Shaping a nanobody to a helical face of a DUF2732 protein

A valine sits at the middle of this site, in a greasy stretch of helix with leucines on either side and charged and polar residues around its rim. It belongs to the target, a DUF2732 domain-containing protein from Budviciaceae, and the binder was a nanobody. Every structure here was predicted by computer, and every outcome was calculated at the modelled interface rather than measured.

Target sequence, possibly one domain of the protein: MFENIKLMHEHNNRVNADQLQVLLKNTRNDERKNIATLMTVKFELLAAHIRNENMTAAQVADLLNLESEKIKYEVLENDN

Starting nanobody: EVQLVESGGGLVQAGGSLRLSCVASGIDVRINALAWYRQPPGNERDWVATIAGTLTRYADSVKGRFTVSRDNAKNTLYLQMNSLEPEDTATYYCWDYTNKIWGQGTLVTVSS

A model of the two together, with the target as the first chain:
Amino acid sequence: MFENIKLMHEHNNRVNADQLQVLLKNTRNDERKNIATLMTVKFELLAAHIRNENMTAAQVADLLNLESEKIKYEVLENDN
Amino acid sequence: EVQLVESGGGLVQAGGSLRLSCVASGIDVRINALAWYRQPPGNERDWVATIAGTLTRYADSVKGRFTVSRDNAKNTLYLQMNSLEPEDTATYYCWDYTNKIWGQGTLVTVSS
Repeated sequence: MFENIKLMHEHNNRVNADQLQVLLKNTRNDERKNIATLMTVKFELLAAHIRNENMTAAQVADLLNLESEKIKYEVLENDN
Repeated sequence: EVQLVESGGGLVQAGGSLRLSCVASGIDVRINALAWYRQPPGNERDWVATIAGTLTRYADSVKGRFTVSRDNAKNTLYLQMNSLEPEDTATYYCWDYTNKIWGQGTLVTVSS
């Protein structure tokens, strides 16, 4: 019973291809939204840290360079 | 469907420790910005800690006592709470910044 239903679904390749295109587009949009949110939160947290520590311009520049390097590792670690 | 489920709350004596868990589904704790908040009885929700990538930050009231972390294999966010004080009594929630979703909360009661 279930195997016959499964085989019938395998014959609907054209419909599955259209569903896959929609899924891939939605996945890309979700990833873009998540990345934008992640960066927004990072900048808000960094701004609060800078203010709370009364950082100098030189210290802020060093912090931003460090955080830029960390983003490289985050991308590599995520195994995209 | 995105869902966050907190657990690990309970009654603990002052000075004790407790670890909260937030099991996530429908998101990836590796790449989502996530936070812990708490709501003391009769009060508004207060920010506790945020993790965004490798960046972590804490409210001053918990700095040095609380640690946020995650277990990527279990898709779980943790809050390790040490040196608990009665003022830490609250319902603790996890929050996903991307989807703007709260968990159901887990109650922590710290007795003197």

Residues are numbered sequentially along each chain, without an antibody numbering scheme. That valine is the target's V41, and in the starting model the binder's A33 and Y97 lay against it. CDR1 also reached the target's N34 and N78, CDR2 covered its L45 and E74, and CDR3 met its K33, N34 and T37. Each mutant was built on the best design so far, called the reference, and compared with it.

1. A33->I + T54->V + L55->D in the binder strongly disfavored predicted binding. A33 had rested on the target's L38 and V41, T54 had hydrogen bonded to its E74, and L55 had lain against its K42, L45 and L46. The mutant could not be placed with confidence. Losing a hydroxyl and pushing a charge toward leucines were both plausible costs, and the start remained the reference.

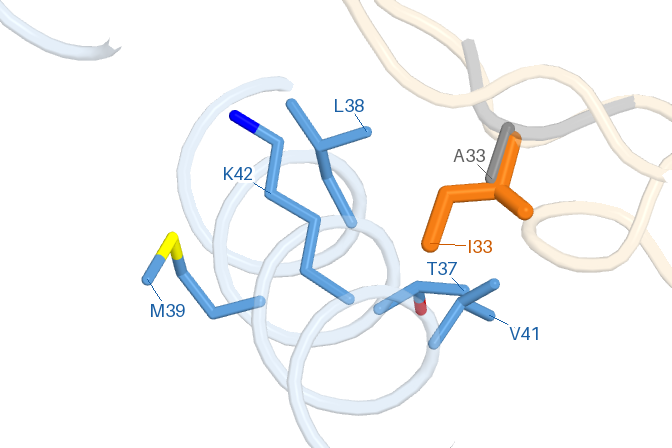
A33->I overlaid on the earlier pose near target L38 and V41, with the old side chain gray, the new one orange and target residues blue. Only one of the repeated predictions is pictured each time, with dashes for its possible hydrogen bonds; a bond that most other predictions lack is treated as absent in the text.

2. Next to the reference, A52->P + T54->V + T98->I was predicted to bind much worse, and no reliable pose emerged. Binder T54 and T98 had hydrogen bonded to the target's E74 and N34, respectively. Valine and isoleucine keep threonine's branching but lack its hydroxyl, which may have mattered, as may a rigid proline in CDR2.

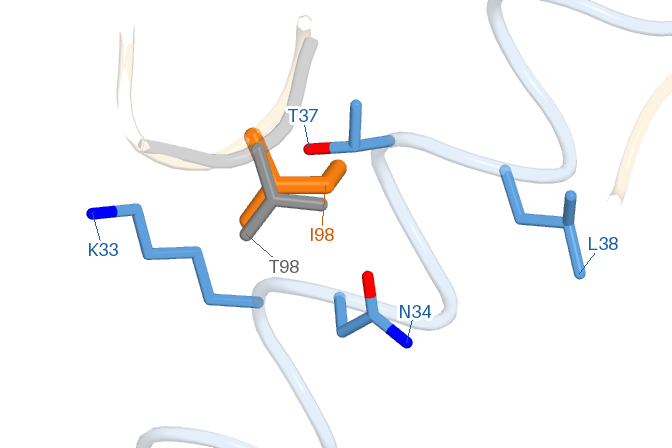
T98->I overlaid on the earlier pose, with target K33, N34 and T37.

3. Scoring I31->L + T54->S + T98->Y suggested far better binding. Binder Y98 kept threonine's packing against the target's K33, N34 and T37. It gave up the hydrogen bond to N34 but reached the target's D30, packing there and bonding to both its side chain and backbone. Binder L31 traded contact with the target's N78 for a backbone hydrogen bond to N34, while S54 kept only the backbone bond to the target's E74. Tyrosine's broad ring and far-reaching hydroxyl offer an appealing explanation, though no mutation was tested alone. All three were carried into the new reference.

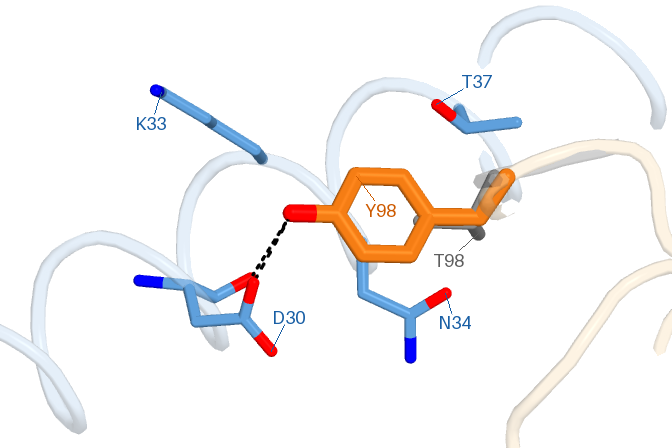
T98->Y with target D30, K33, N34 and T37.

4. G53->L + L55->G + Y97->L weighed heavily against binding in the prediction, leaving no trustworthy pose. Binder L55 had packed against the target's K42, L46 and E67, and glycine has no side chain to do that job. Shrinking binder Y97 may also have uncovered the target's V41. The reference stood.

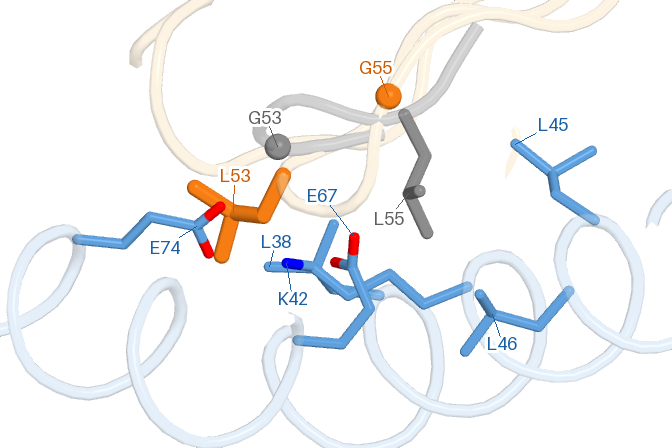
L55->G and G53->L overlaid on the earlier pose, with target L38, K42, L46 and E67.

5. The L31->M + A52->W + R57->W mutant was expected to bind far less well than the reference. Binder A52 had sat against the target's V41, and R57 along its L45 and A48. With no dependable model of the complex the cause is uncertain, but tryptophan may have been too large for a spot where alanine already touched the helix.

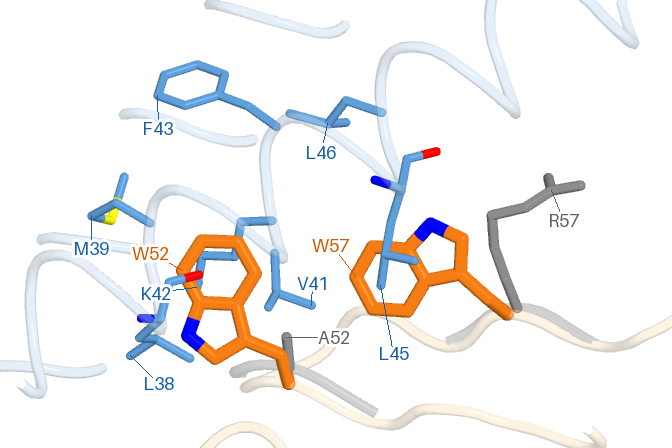
R57->W and A52->W overlaid on the earlier pose, with target V41, K42 and L45.

6. Calculations on L31->I + A33->G + G53->R pointed to much poorer binding. The nanobody settled in a different pose. Binder position 31 lost its backbone bond to the target's N34, and G33 only grazed the target's V41 and L45, where alanine had packed on L38 and V41. Binder R53 made a backbone hydrogen bond to the target's E44 but sat near its R51, a like charge. Removing alanine's methyl may have loosened the hydrophobic fit.

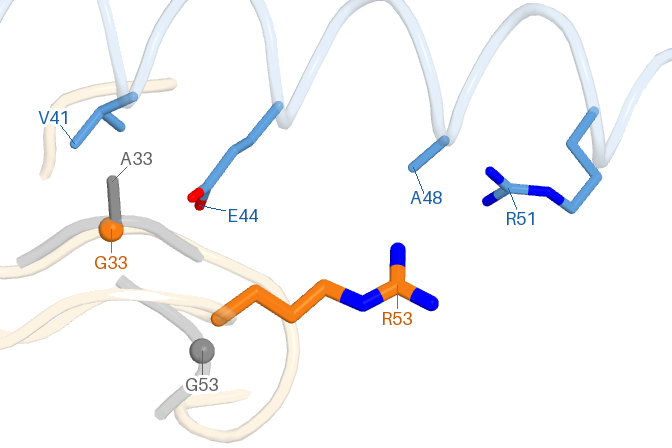
G53->R and A33->G with the old binder overlaid on the new pose, near target V41, E44 and R51.

7. S54->F + L55->V + Y98->H was computed to disfavor binding sharply, and the complex could not be modelled reliably. Histidine is shorter than tyrosine and may have missed the target's D30. Phenylalanine also brought a nonpolar ring to where binder S54 had met the target's charged E74.

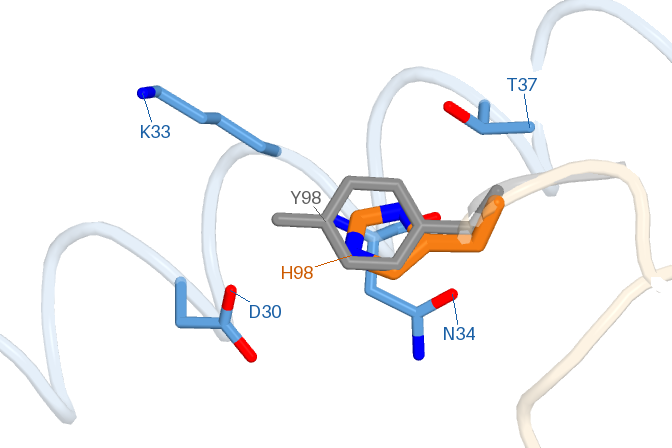
Y98->H overlaid on the earlier pose, with target D30, K33, N34 and T37.

8. Against the reference, G53->D + R57->K + Y98->E bound much worse in the model. Binder D53 formed a salt bridge with the target's K42 but lay close to its acidic E67 and E74. Binder K57 packed as arginine had, and L55 gained the target's L45. Binder E98, however, lost the target's D30 and K33, while CDR1 lost its hydrogen bonds to N34 and its packing on L38. The salt bridge apparently could not pay for the nearby repulsion and the lost contacts.

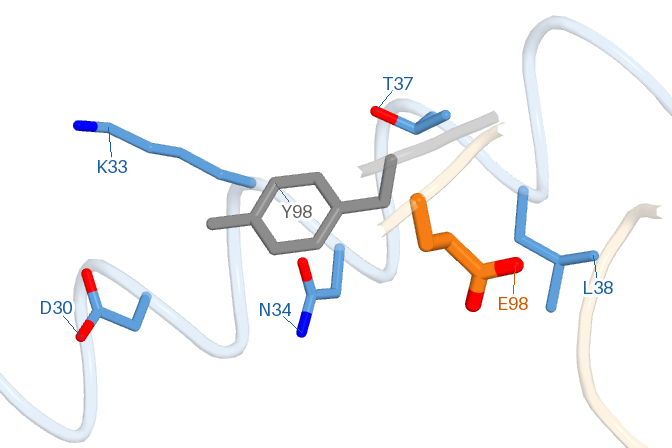
Y98->E with target D30, K33, N34 and T37.

9. Scoring G53->W + Y97->K indicated far weaker binding, with no convincing pose. Binder G53 had only brushed the target's L38, K42 and E74, but that need not mean there was room for tryptophan. Lysine, meanwhile, put a charge where binder Y97 had covered the target's nonpolar V41.

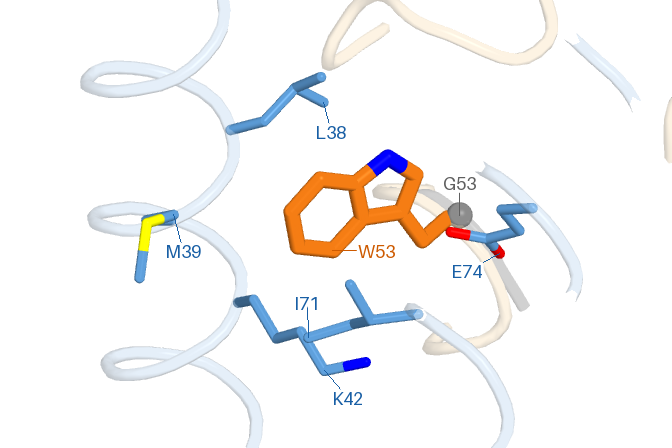
G53->W with target L38, K42 and E74.

10. R30->K + L31->V in CDR1 strongly disfavored modelled binding. Binder R30 had hydrogen bonded to the backbone of the target's E77 and packed on N78, and binder L31 had made a backbone bond to the target's N34. The mutant found no confident placement. Both swaps look mild, but lysine lacks arginine's flat, extended bonding group, and valine branches closer to the backbone than leucine.

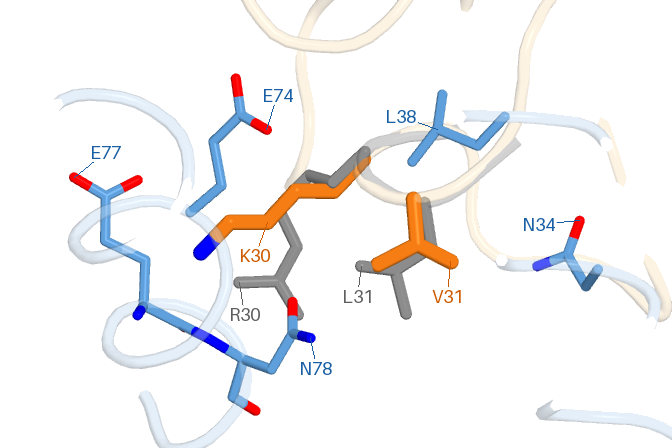
L31->V and R30->K overlaid on the earlier pose, with target N34, E77 and N78.

11. Compared with the reference, R30->F + S54->I + R57->Y was predicted to bind far worse and gave no dependable pose. Phenylalanine could not supply binder R30's hydrogen bond to the target's E77. Isoleucine could in principle keep binder S54's backbone bond to the target's E74, but its bulk may have interfered.

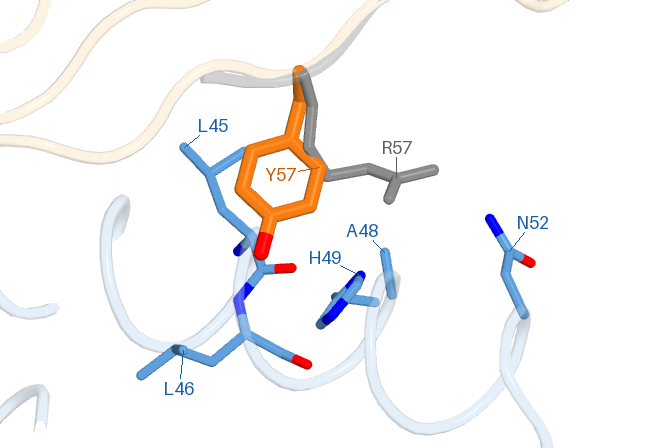
R57->Y overlaid on the earlier pose, with target L45, A48 and N52.

12. The scores for R57->Y + Y98->G suggested much poorer binding. Binder Y57 still packed on the target's L45 and A48 and added a hydrogen bond to its N52, while binder S54 gained the target's K70. Binder G98, though, lost the target's D30 and K33 and scarcely met N34 and T37, and binder L31 lost its bond to N34. Since position 57 kept its contacts, the missing ring at 98 was the likelier cause.

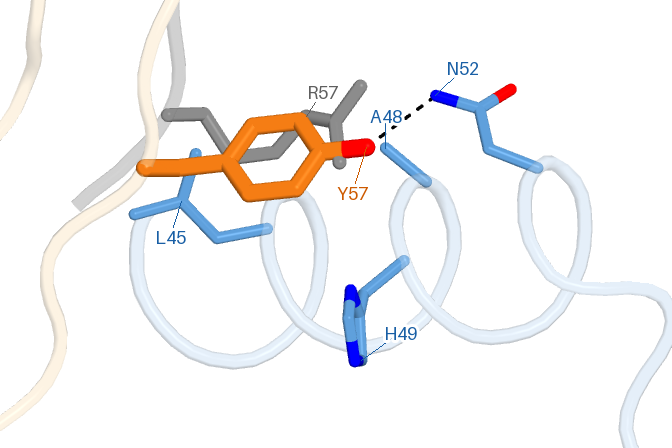
R57->Y with target L45, A48 and N52.

13. S54->N + Y97->W was predicted to be very unfavorable for binding, and the pose was unreliable. Asparagine kept binder position 54 polar beside the target's E74, and tryptophan kept position 97 aromatic beside its V41. The old contacts did not explain the result, although both side chains grew.

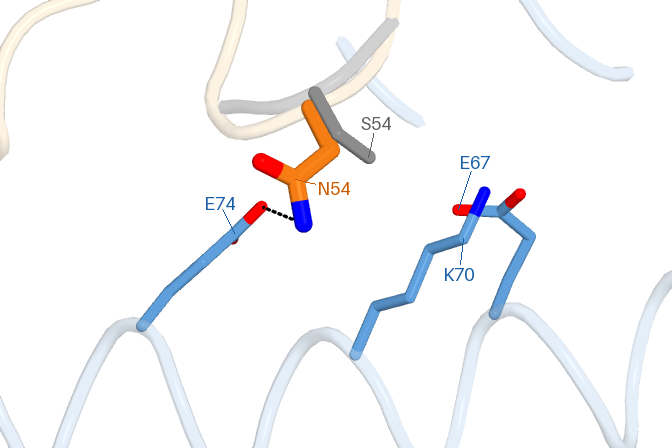
S54->N with target E67, K70 and E74.

14. Set beside the reference, S54->R + Y98->L was expected to bind much worse. Arginine might seem a natural partner for the target's E74, but no confident complex emerged. The target's K70 nearby may have opposed another positive charge, and leucine could not reproduce binder Y98's side-chain bonding to the target's D30.

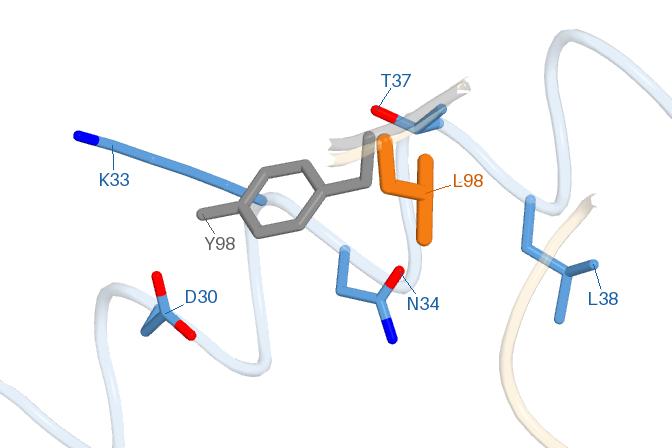
Y98->L overlaid on the earlier pose, with target D30, K33, N34 and T37.

15. Scoring R30->K + Y98->N suggested a large loss of binding, with no pose to trust. The mutations altered both ends of the interface, where binder R30 had held the target's E77 and binder Y98 its D30. Asparagine can hydrogen bond, but probably lacked the reach and surface of tyrosine.

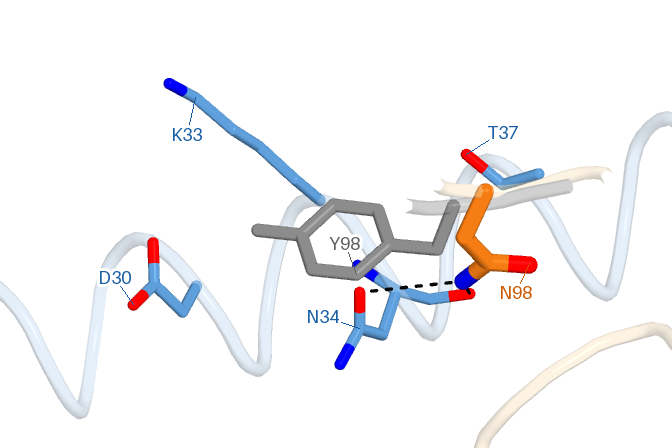
Y98->N with target D30, K33, N34 and T37.

16. S54->D + R57->Q in CDR2 counted strongly against predicted binding, and the binder could not be positioned reliably. Aspartate placed an acid where binder S54 had bonded to the target's E74, making repulsion plausible. Glutamine also offered less length than binder R57 to lay along the target's L45 and A48.

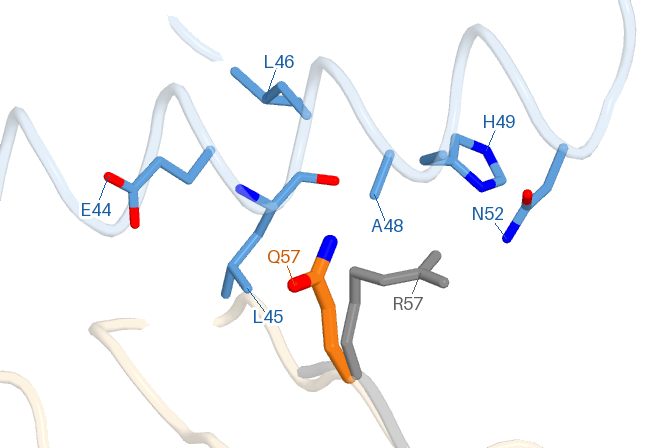
R57->Q overlaid on the earlier pose, with target L45 and A48.

17. Relative to the reference, G53->L + S54->R + Y97->P was computed to bind far worse. No credible pose was found. Two small CDR2 residues near the target's E74 had become bulky, and proline had removed the ring covering the target's V41 while constraining CDR3. Any of these could have been responsible.

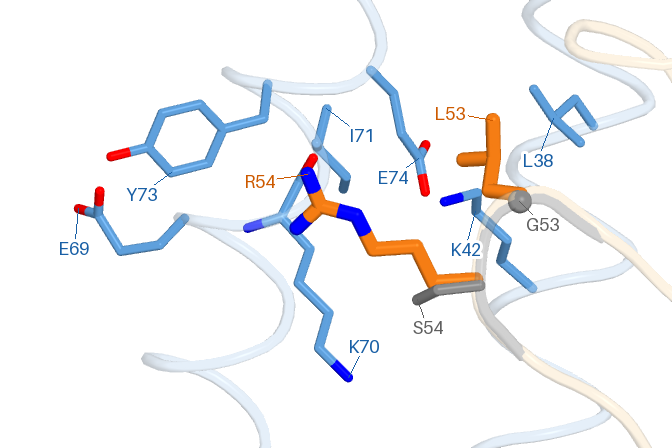
S54->R and G53->L overlaid on the earlier pose, with target L38, K42, K70 and E74.

18. Calculations on D28->S + N32->Y suggested better binding. Binder D28 had made no steady contact, whereas S28 hydrogen bonded to the target's D79. Binder Y32 packed against the target's N34 in place of asparagine's hydrogen bond. Elsewhere, binder R30 gained a bond to the backbone of the target's E74, and binder L55 gained the target's L45. Replacing an acid with a hydroxyl may have eased CDR1 toward the acidic tail, but the two mutations were not separated. Both went into the new reference.

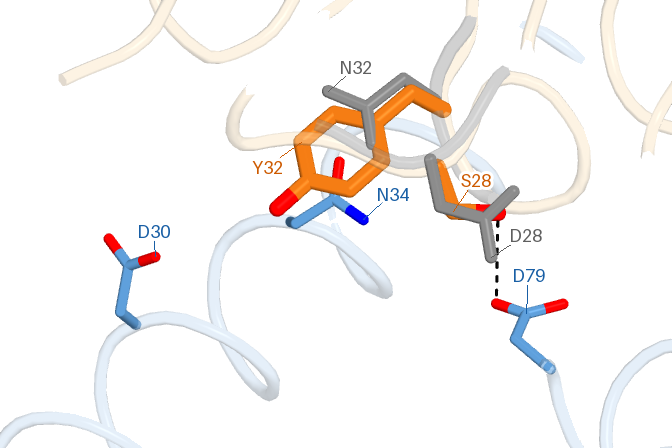
N32->Y and D28->S with target D30, N34 and D79.

19. S28->V + A52->P strongly disfavored binding in the prediction and left no reliable pose. Valine lacked the hydroxyl with which binder S28 could bond to the target's D79. Proline may have distorted CDR2 where A52 met the target's V41. Neither mutation was kept.

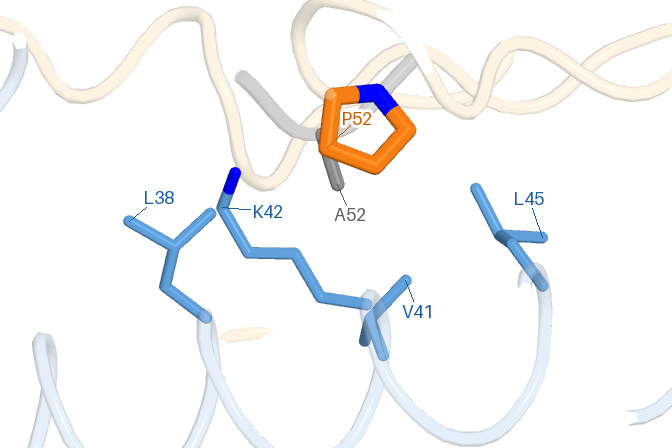
A52->P overlaid on the earlier pose, with target L38, V41, K42 and L45.

The best design was mutant 18, carrying D28->S + I31->L + N32->Y + T54->S + T98->Y. It was predicted to bind far better than the start, with moderate confidence in its modelled interface.

Final nanobody: EVQLVESGGGLVQAGGSLRLSCVASGISVRLYALAWYRQPPGNERDWVATIAGSLTRYADSVKGRFTVSRDNAKNTLYLQMNSLEPEDTATYYCWDYYNKIWGQGTLVTVSS

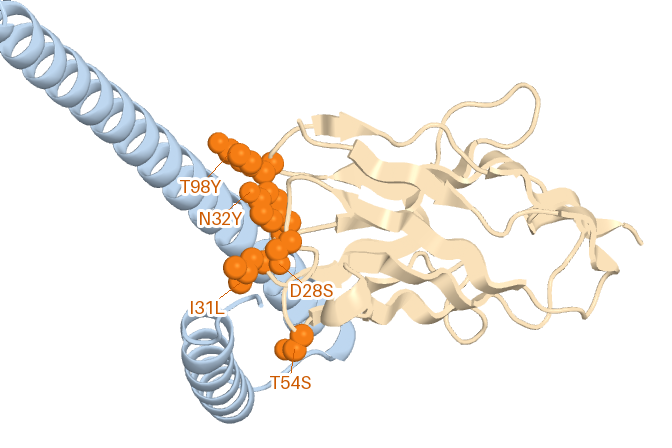
The whole final complex, with the target pale blue, the binder pale orange and side chains that differ from the start as orange spheres.

What did this target want? Mutations always came in groups, so preferences at single positions are inferences. At the center, the predictions favored a close, largely nonpolar fit: binder A33, A52 and Y97 against the target's V41, and binder T50, L55 and the long side chain of R57 against its L45.

At the rim, they favored side chains able to hydrogen bond to acidic residues. Binder Y98 reached the target's D30 while covering K33, N34 and T37, and binder L31 and Y32 also met N34. Binder S28 bonded to the target's D79, and R30 formed a salt bridge there while holding the target's backbone at E74 and E77. A small serine at binder position 54, next to G53, kept a backbone bond to the target's E74.

The predictions argued against bulk at binder positions 33 and 52 to 54, proline at 52 or 97, and acids facing the target's E67 and E74. Every mutant that replaced the binder's R30, L55, Y97 or Y98 also fared much worse, so the models favor keeping those side chains.